# Reshaping a nanobody against a clostridial DUF3343 protein

The surface this nanobody covered, on a DUF3343 domain-containing protein from Clostridium, was mostly helical. One helix displayed tyrosines and an isoleucine beside a basic patch, while the end of another ran into a short loop alongside it. All structures and binding changes described here were computational predictions, with nothing measured.

Target sequence: MAYYNNDNKEYIVVFQSYNGAIYLYNKLLRERCKAEIISTPCRISAGCTQSIKFKCEYMDIVQKNLKLYNIPIKGIYEIVKSNKRFNYVKIM

Starting nanobody: QVQLVESGGGLVQAGGSLRLSCAASGNFSTEYPVGWYRQTPGSQRELVATIWRNLNYNAGNTNYVDSVKGRFTISGDNAKNTVYLQMSSLKPEDTAVYYCNLETVDVALRLIYDYWGQGTQVTVSS

Modelled complex:
């Protein structure tokens, strides 16, 4: 009997700095961490900013790099899919 | 191009103080991290302190490795395009070559570029 939790939770890092996403993205590439630069969802922040989307398996690597390089963030949000819509829940 | 020049190193007795300066020239992004690193022979460069600078604001998030916390202070002066490392309560284990690092961003290529100074020697005697 195998229990598969389809818990493919995804997260985004929202930055205080304008270019923070590019900095984190490059640090993550050096660690072979798969992450995606996306436009910051309007529900989280007004303006033309970028965020980093990543899967739960990379959470520790992402947090390590944010702390090590002191990259300013507004928070980390969980992407929650409900009724064909995306909602964002701040978890940090 | 960005060029960095460190200064302020030297010989000091344990318990003493030094202030390192990192003067930057060139054109770079409006937001950029600056770090001080140190290296002893036979070891990799180790991060000491960081400041996240913004040319449009007087804001700068700082962070320190535990071994220097409370003794070292990183700060910036936008008018002089300079970052400082104030070192106090120096210990012999702080002896190293200290390097300034600045990173710039190329938004179009989604890349960062590292720039390093030549280093300045700090020697702390017992």
């Amino acid at each position: 009997m195998a229990y598969y939790n389809n818990d493919n939770k995804e997260y985004i890092v929202v930055f205080q700095s304008y270019n923070g996403a590019i900095y984190l993205y490059n640090k993550l590439l050096r660690e072979r961490c798969k992450a995606e630069i996306i436009s910051t969802p309007c529900r989280i922040s007004a303006g033309c900013t970028q965020s980093i989307k990543f899967k739960c398996e990379y959470m520790d690597i992402v947090q390590k790099n944010l702390k090590l390089y002191n990259i300013p963030i507004k928070g980390i949000y969980e992407i929650v899919k409900s009724n064909k819509r995306f909602n964002y829940v701040k978890i940090m | 191009q960005v060029q960095l020049v460190e200064s302020g190193g030297g010989l000091v007795q344990a318990g003493g103080s030094l202030r390192l300066s990192c003067a930057a020239s060139g054109n770079f992004s409006t937001e950029y991290p600056v770090g001080w690193y140190r290296q002893t022979p036979g070891s990799q460069r180790e991060l000491v302190a960081t400041i996240w600078r913004n040319l449009n604001y007087n804001a700068g998030n700082t962070n320190y490795v535990d071994s220097v916390k409370g003794r070292f202070t990183i700060s910036g002066d936008n008018a002089k395009n300079t970052v400082y490392l104030q070192m106090s309560s120096l210990k012999p284990e702080d002896t190293a070559v200290y390097y300034c690092n600045l990173e710039t961003v190329d938004v179009a290529l989604r890349l960062i570029y590292d720039y390093w100074g030549q280093g300045t020697q700090v020697t702390v005697s017992s």

Numbering is sequential along each chain, with no antibody scheme. Initially, the binder's CDR3 lay along the target helix from Asn19 to Arg30, CDR1 reached target Ser17 and Tyr18, and CDR2 and the framework met the stretch from target Lys67 to Pro72. Each round made substitutions in the baseline, the best nanobody so far.

## Round 1: Tyr32Asp + Glu103Tyr + Val105Phe + Val107Tyr

This combination came out far behind in the prediction, with no reliable pose. Binder Glu103 had formed a salt bridge with target Lys27, and both valines had rested against target Ile22. Losing the charge or crowding the helix with aromatic rings could explain the result.

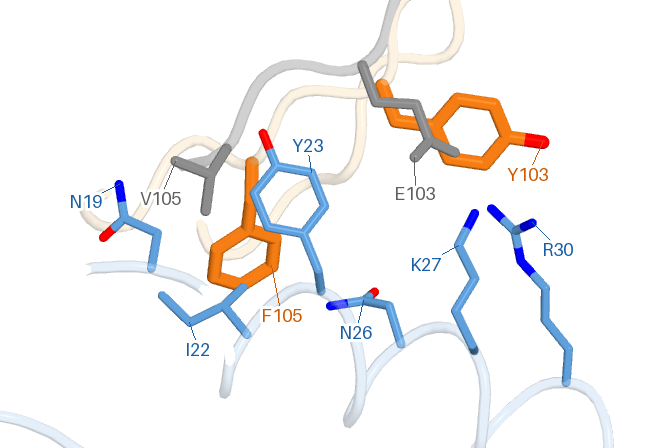
Glu103Tyr and Val105Phe, laid onto the earlier pose near target Ile22, Tyr23 and Lys27, with old side chains gray, new ones orange and target residues blue. These views use one predicted model apiece and draw its polar contacts as dashes; the text goes by what most predictions agree on, which may be fewer bonds.

## Round 2: Glu31Ile

Glu31Ile alone left the design far behind, and the model could not place it confidently. The CDR1 glutamate had lain against target Ser17 and Tyr18, hydrogen bonding to the latter's backbone. An isoleucine side chain cannot do that, suggesting this edge needed a polar partner.

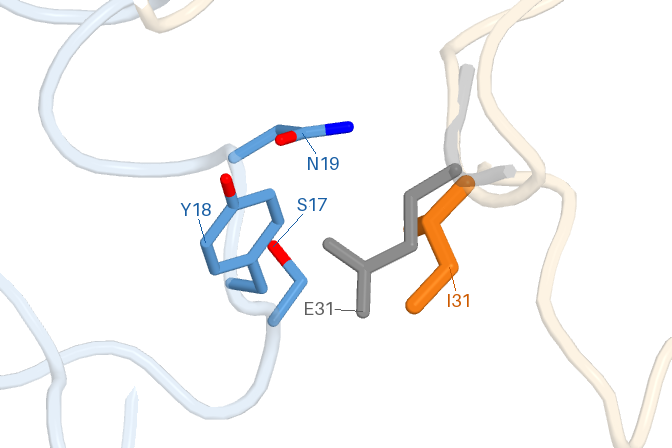
Glu31Ile beside target Ser17, Tyr18 and Asn19.

## Round 3: Val105Tyr + Arg110Glu + Ile112Val + Asp114Ser

These CDR3 substitutions also finished far behind, without a dependable pose. They removed binder Asp114's salt bridge to target Arg30, reversed the charge beside target Ile37 and again put a ring at binder position 105. Their effects could not be separated.

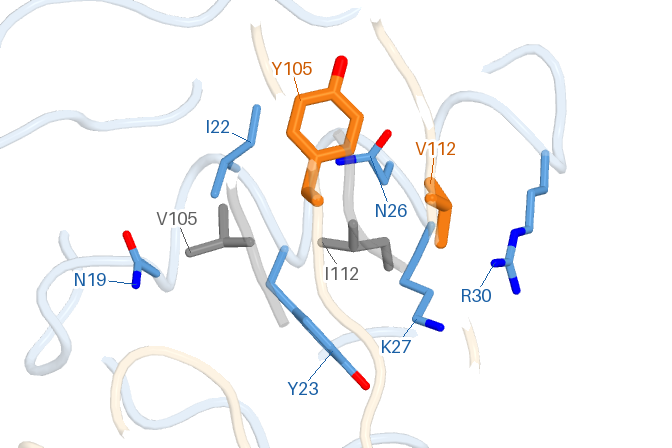
Ile112Val and Val105Tyr along the target helix from Asn19 to Arg30.

## Round 4: Glu31Asn

Glu31Asn came out behind, though by less than the isoleucine, and its placement was uncertain. Asparagine can hydrogen bond but is shorter and neutral, so polarity alone apparently could not replace glutamate near target Ser17 and Tyr18.

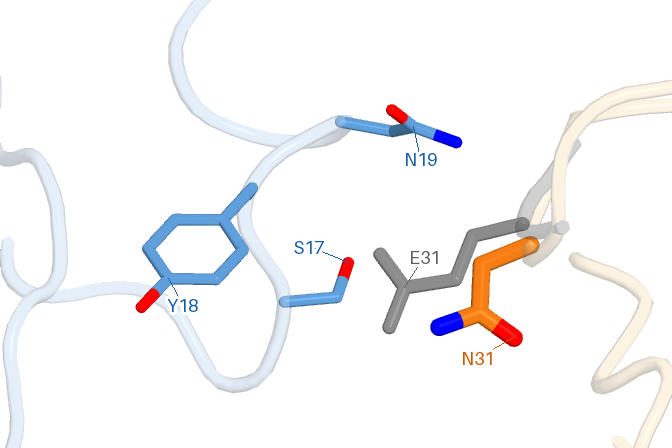
Glu31Asn near target Ser17, Tyr18 and Asn19.

## Round 5: Glu31Asp + Tyr32Val + Glu103Arg + Asp114Phe

The prediction put this variant behind and offered no convincing pose. Both binder acids facing target Lys27 and Arg30 were gone, one replaced by a potentially repelling arginine. Aspartate also shortened the reach of binder position 31.

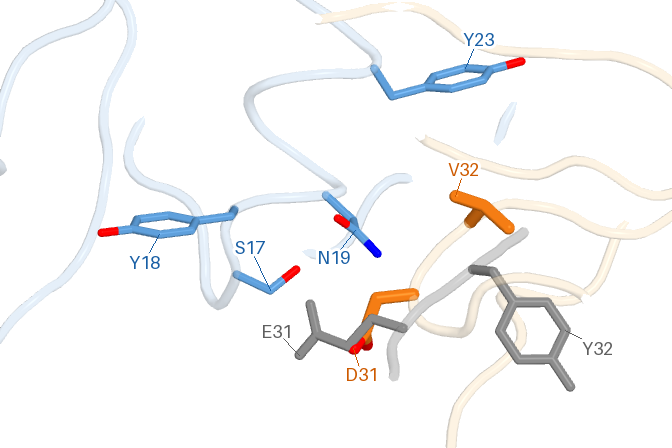
Glu31Asp and Tyr32Val with target Ser17, Tyr18, Asn19 and Tyr23.

## Round 6: Trp52Phe + Thr104Arg + Arg110Tyr + Asp114Leu

Together these fell far behind, with no settled docking. Binder Trp52 had bridged the site, from target Gly20 and Tyr23 across to Ile71 and Pro72. A smaller ring might have underfilled that space, although the other substitutions could have contributed.

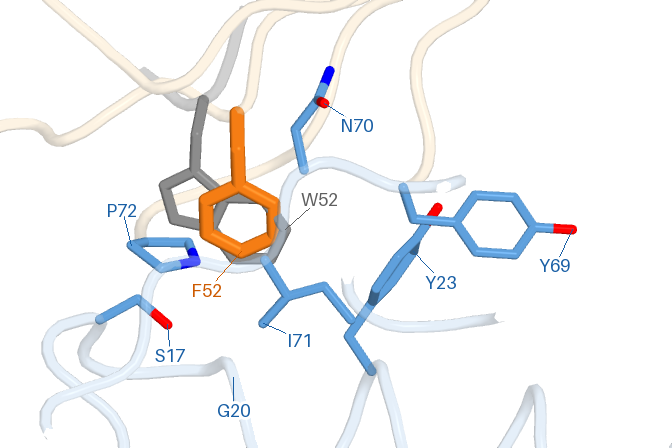
Trp52Phe among target Gly20, Tyr23, Ile71 and Pro72.

## Round 7: Pro33Glu + Thr104Ser + Leu111Phe + Ile112Leu

This set landed far behind the baseline and lacked a trustworthy pose. Binder Pro33 and Ile112 had both leaned on target Tyr23, whereas Thr104 and Leu111 only grazed the helix. Disturbed packing around that tyrosine was one possible cause.

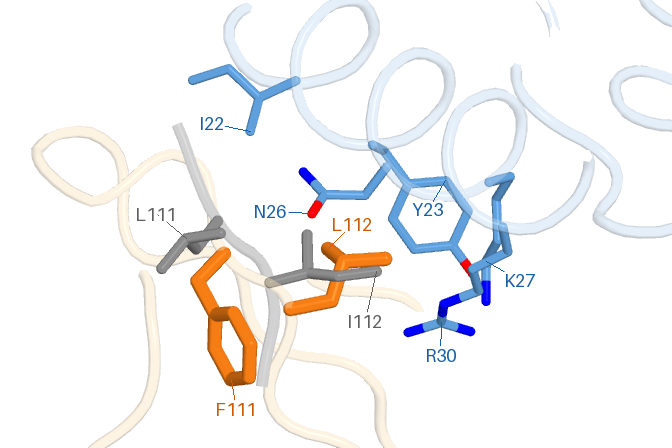
Ile112Leu and Leu111Phe near target Ile22, Tyr23, Asn26 and Lys27.

## Round 8: Phe28Leu + Arg53Ile + Thr104Asn + Arg110Phe

This variant came out ahead in the prediction and became the baseline. Binder Arg110 had touched target Ile37 and made a backbone hydrogen bond to Asn26. Phenylalanine kept both and added packing against target Tyr18, Ile22 and Tyr25, a largely nonpolar patch suited to a ring.

Binder positions 28 and 53 still made no lasting contact, and 104 only brushed target Tyr23. Phe110 was thus the likeliest contributor, but it was never tested alone.

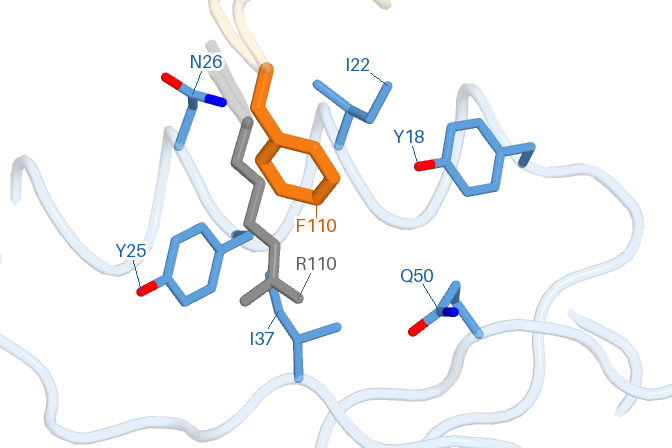
Arg110Phe amid target Tyr18, Ile22, Tyr25, Asn26 and Ile37.

## Round 9: Ser29Asn + Thr50Asn + Asn104His + Val105Met

Against the new baseline, these came out far behind, with the pose unresolved. Binder Thr50 had hydrogen bonded to target Asn70 and the backbone of Leu68. Asparagine might have upset that geometry, or a longer methionine might have fitted poorly against target Asn19 and Ile22.

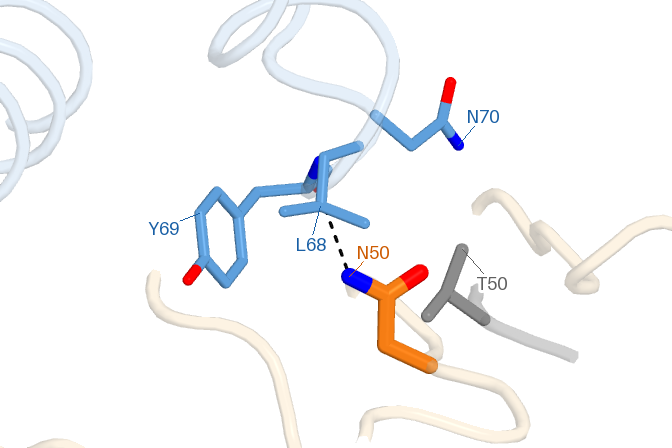
Thr50Asn beside target Leu68, Tyr69 and Asn70.

## Round 10: Pro33Thr + Ile51Phe + Glu103Asp + Val107Ile

The model placed this group far behind and found no credible pose. Binder Glu103 had hydrogen bonded to target Tyr23 and paired with Lys27, while Val107 sat against target Tyr18 and Ile22. Even conservative changes there might have mattered, as might the lost proline or the bulkier residue 51.

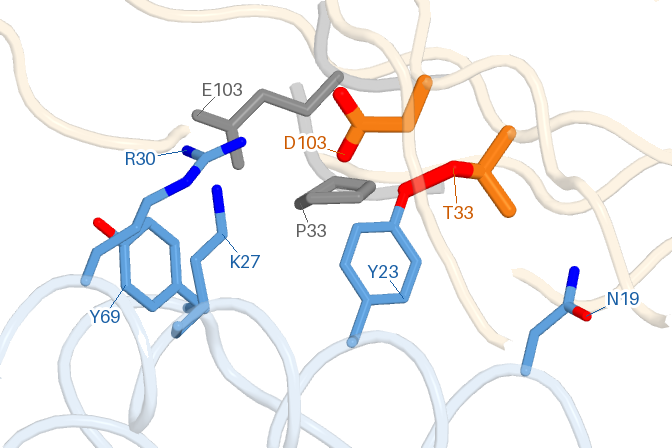
Glu103Asp and Pro33Thr around target Tyr23, Lys27 and Tyr69.

## Round 11: Ser29Thr + Glu31Lys + Val105Ile + Phe110Met

Here the design dropped far behind, again without a secure placement. Lysine reversed the charge of binder Glu31, by then hydrogen bonded to target Ser17, and methionine removed the ring lying against target Tyr18 and Ile22. Either could have been costly.

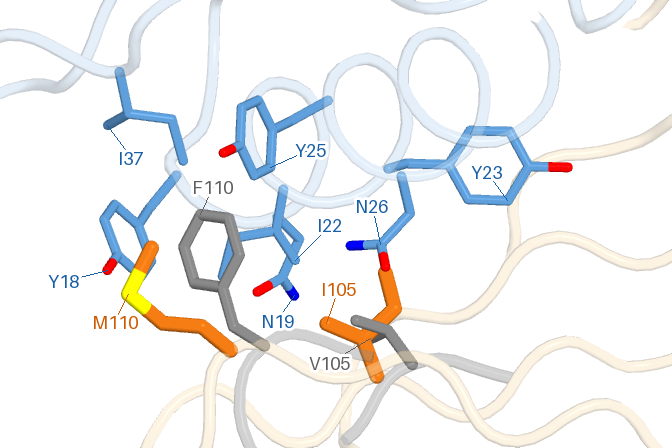
Phe110Met and Val105Ile near target Tyr18, Asn19, Ile22 and Tyr23.

## Round 12: Val105Ile

On its own, Val105Ile came out ahead and was carried forward. Valine in the baseline had contacted target Asn19 and Ile22, and isoleucine extended to Tyr23 as well, probably filling the space better while staying compact and branched. Binder Ser29 gained a hydrogen bond to target Asn19, while binder Asp114 lost its salt bridge to Arg30. The previous round's setback therefore probably arose from the accompanying substitutions.

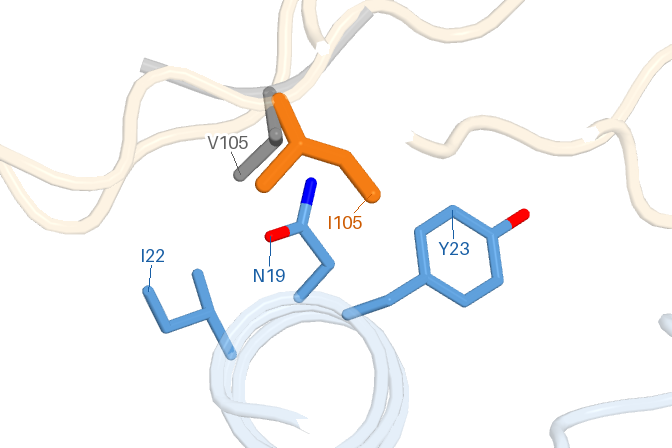
Val105Ile against target Asn19, Ile22 and Tyr23.

## Round 13: Ile51Thr + Trp52Phe + Phe110Thr + Leu111Pro

These left the nanobody far behind in the prediction, with no well-defined pose. The binder's tryptophan between target Tyr23 and Pro72 shrank, and its ring against target Ile22 and Ile37 disappeared, plausibly reducing burial at both sites. Proline may also have constrained CDR3.

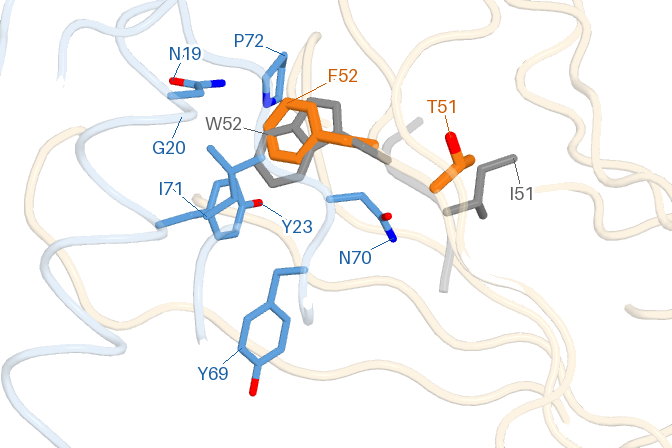
Trp52Phe and Ile51Thr near target Tyr23 and the Tyr69 to Pro72 stretch.

## Round 14: Glu31Met + Trp52Val + Val107Ile + Leu111Ile

This variant too came out far behind and could not be docked with confidence. Valine was unlikely to span target Gly20, Tyr23 and Pro72 as tryptophan had, and methionine was a poor substitute for Glu31's hydrogen bond to target Ser17.

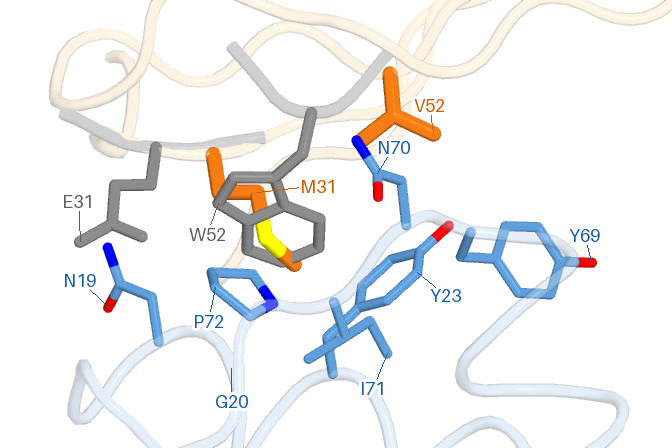
Trp52Val and Glu31Met with target Asn19, Gly20, Tyr23 and Pro72.

## Round 15: Pro33Gln + Ile51Asp + Glu103Asp + Leu111Arg

The prediction had this set behind the baseline. Binder Asp103 kept target Tyr23 and Lys27 but no longer reached Arg30, which paired with binder Asp114 instead. Gln33 added contact with target Tyr69, Asp51 lost a glancing contact, and Arg111 remained peripheral.

Binder Ser29 and Glu31 lost hydrogen bonds to target Asn19, and a backbone bond to target Asn70 passed from Thr50 to Thr62. A loosened CDR1 may have outweighed the gains.

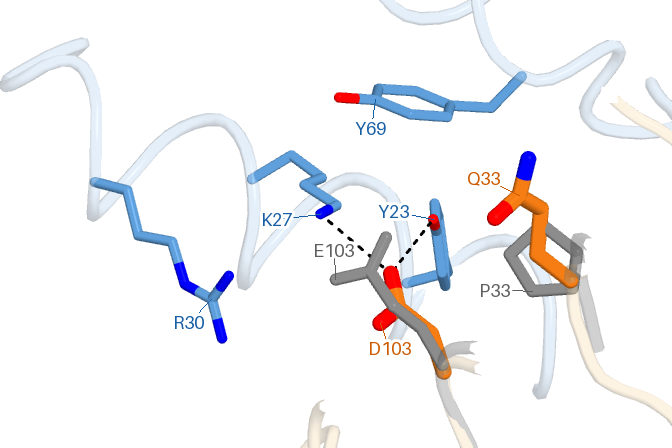
Glu103Asp and Pro33Gln near target Tyr23, Lys27, Arg30 and Tyr69.

## Round 16: Leu55Arg + Leu111Gly + Ile112Val + Asp114Lys

This combination came out ahead and replaced the baseline, although the contacts did not explain why. Binder Val112 retained target Tyr23 and Asn26 but gave up Lys27 and Arg30. Lys114 brought a positive charge near those same basic residues, normally a penalty. Arg55 stayed off the interface, and Gly111 skimmed the target as leucine had. Glycine may have relaxed CDR3, but no substitution was isolated.

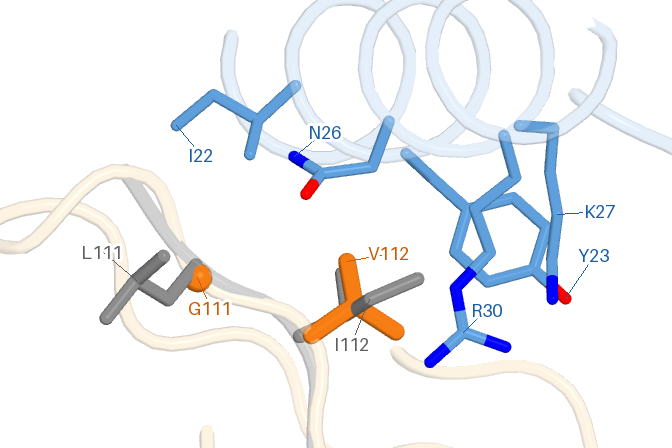
Ile112Val and Leu111Gly beside target Ile22, Tyr23, Asn26, Lys27 and Arg30.

## Round 17: Val107Leu

Val107Leu came out about level in the prediction, so valine stayed. Leucine kept target Ile22 and exchanged contact with Tyr18 for Asn19, apparently an even trade.

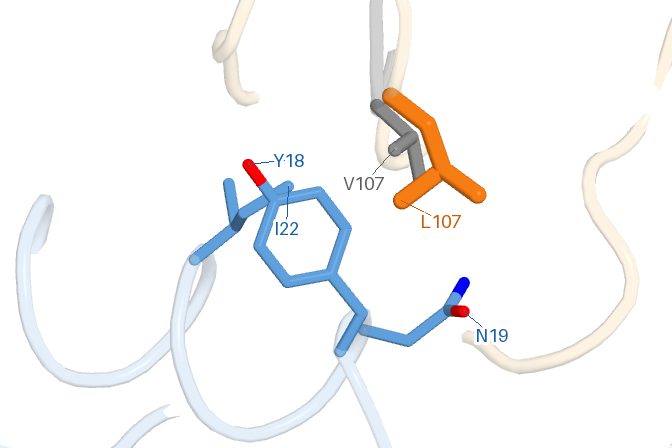
Val107Leu near target Tyr18, Asn19 and Ile22.

## Round 18: Thr50Asp

With Thr50Asp, the design fell behind. Aspartate kept a hydrogen bond to target Asn70 but lost the backbone-mediated bonds to Asn70 and Leu68. Threonine's hydroxyl can donate to a backbone carbonyl, which a carboxylate cannot.

The neighbors shifted too. Binder Leu47 left target Leu68, and Trp52 traded packing on target Asn19 and Gly20 for bonds to the Tyr69 and Asn70 backbone. Threonine seemed to help seat this side of the nanobody.

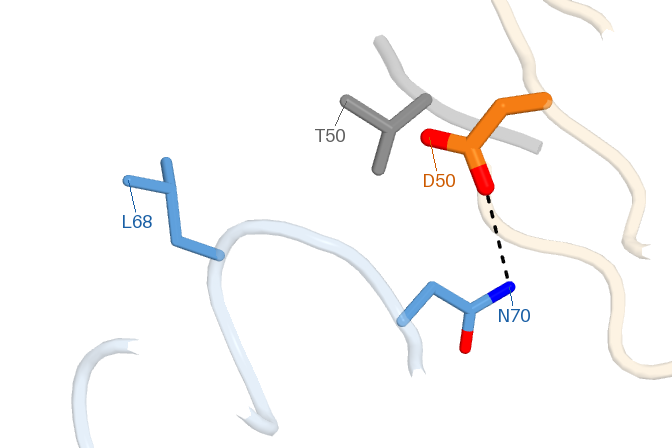
Thr50Asp facing target Leu68 and Asn70.

## Round 19: Ser29Pro + Glu31Pro + Phe110Met + Gly111Arg

These substitutions came out far behind. Binder Pro31 lost the hydrogen bond to target Ser17, and Met110 contacted target Tyr25 and Ile37 instead of Tyr18 and Ile22. Positions 29 and 111 remained marginal. Binder Thr50, although unchanged, lost its bonds to target Leu68 and Asn70 while other contacts formed nearby, suggesting a wider shift in the pose.

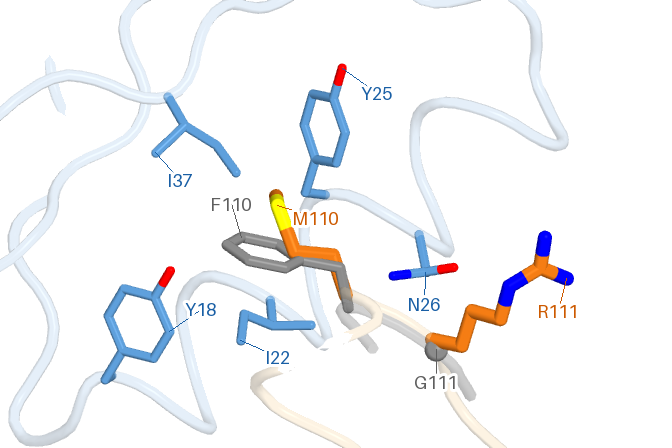
Phe110Met and Gly111Arg near target Tyr18, Ile22, Tyr25, Asn26 and Ile37.

## What this target wants from a binder

The best design carried the substitutions from rounds 8, 12 and 16. It came out far ahead of the starting nanobody in the prediction, with a moderately confident interface.

Final nanobody: QVQLVESGGGLVQAGGSLRLSCAASGNLSTEYPVGWYRQTPGSQRELVATIWINRNYNAGNTNYVDSVKGRFTISGDNAKNTVYLQMSSLKPEDTAVYYCNLENIDVALFGVYKYWGQGTQVTVSS

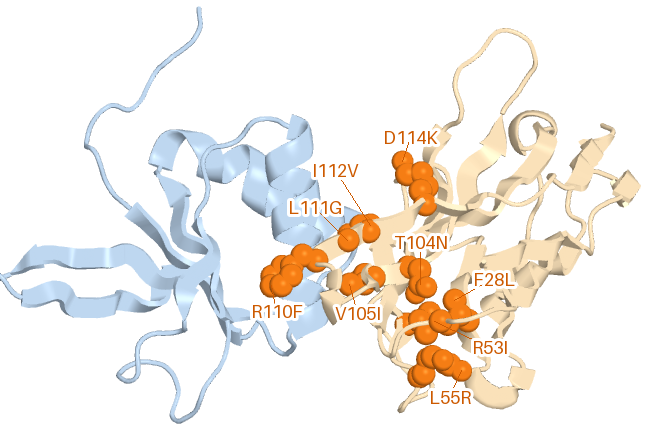
The whole final complex, with the target pale blue, the binder pale orange and side chains differing from the start as orange spheres.

The predictions favored nonpolar cover over target Tyr18, Ile22 and Tyr23: isoleucine at binder position 105, valine or leucine at 107, and phenylalanine at 110. They also favored retaining binder Trp52 between the helix and the Pro72 loop. Support for both aromatics came only from combined substitutions.

Around that core, the preferred polar residues were binder Glu31 at target Ser17 and Asn19, Thr50 at Leu68 and Asn70, and Glu103 at Tyr23 and Lys27. Single substitutions supported the first two directly, whereas binder Asp114's salt bridge appeared dispensable.

The predictions argued against replacing Glu31 or Thr50 and, less directly, against shrinking Trp52, altering Glu103 or placing a ring at 105.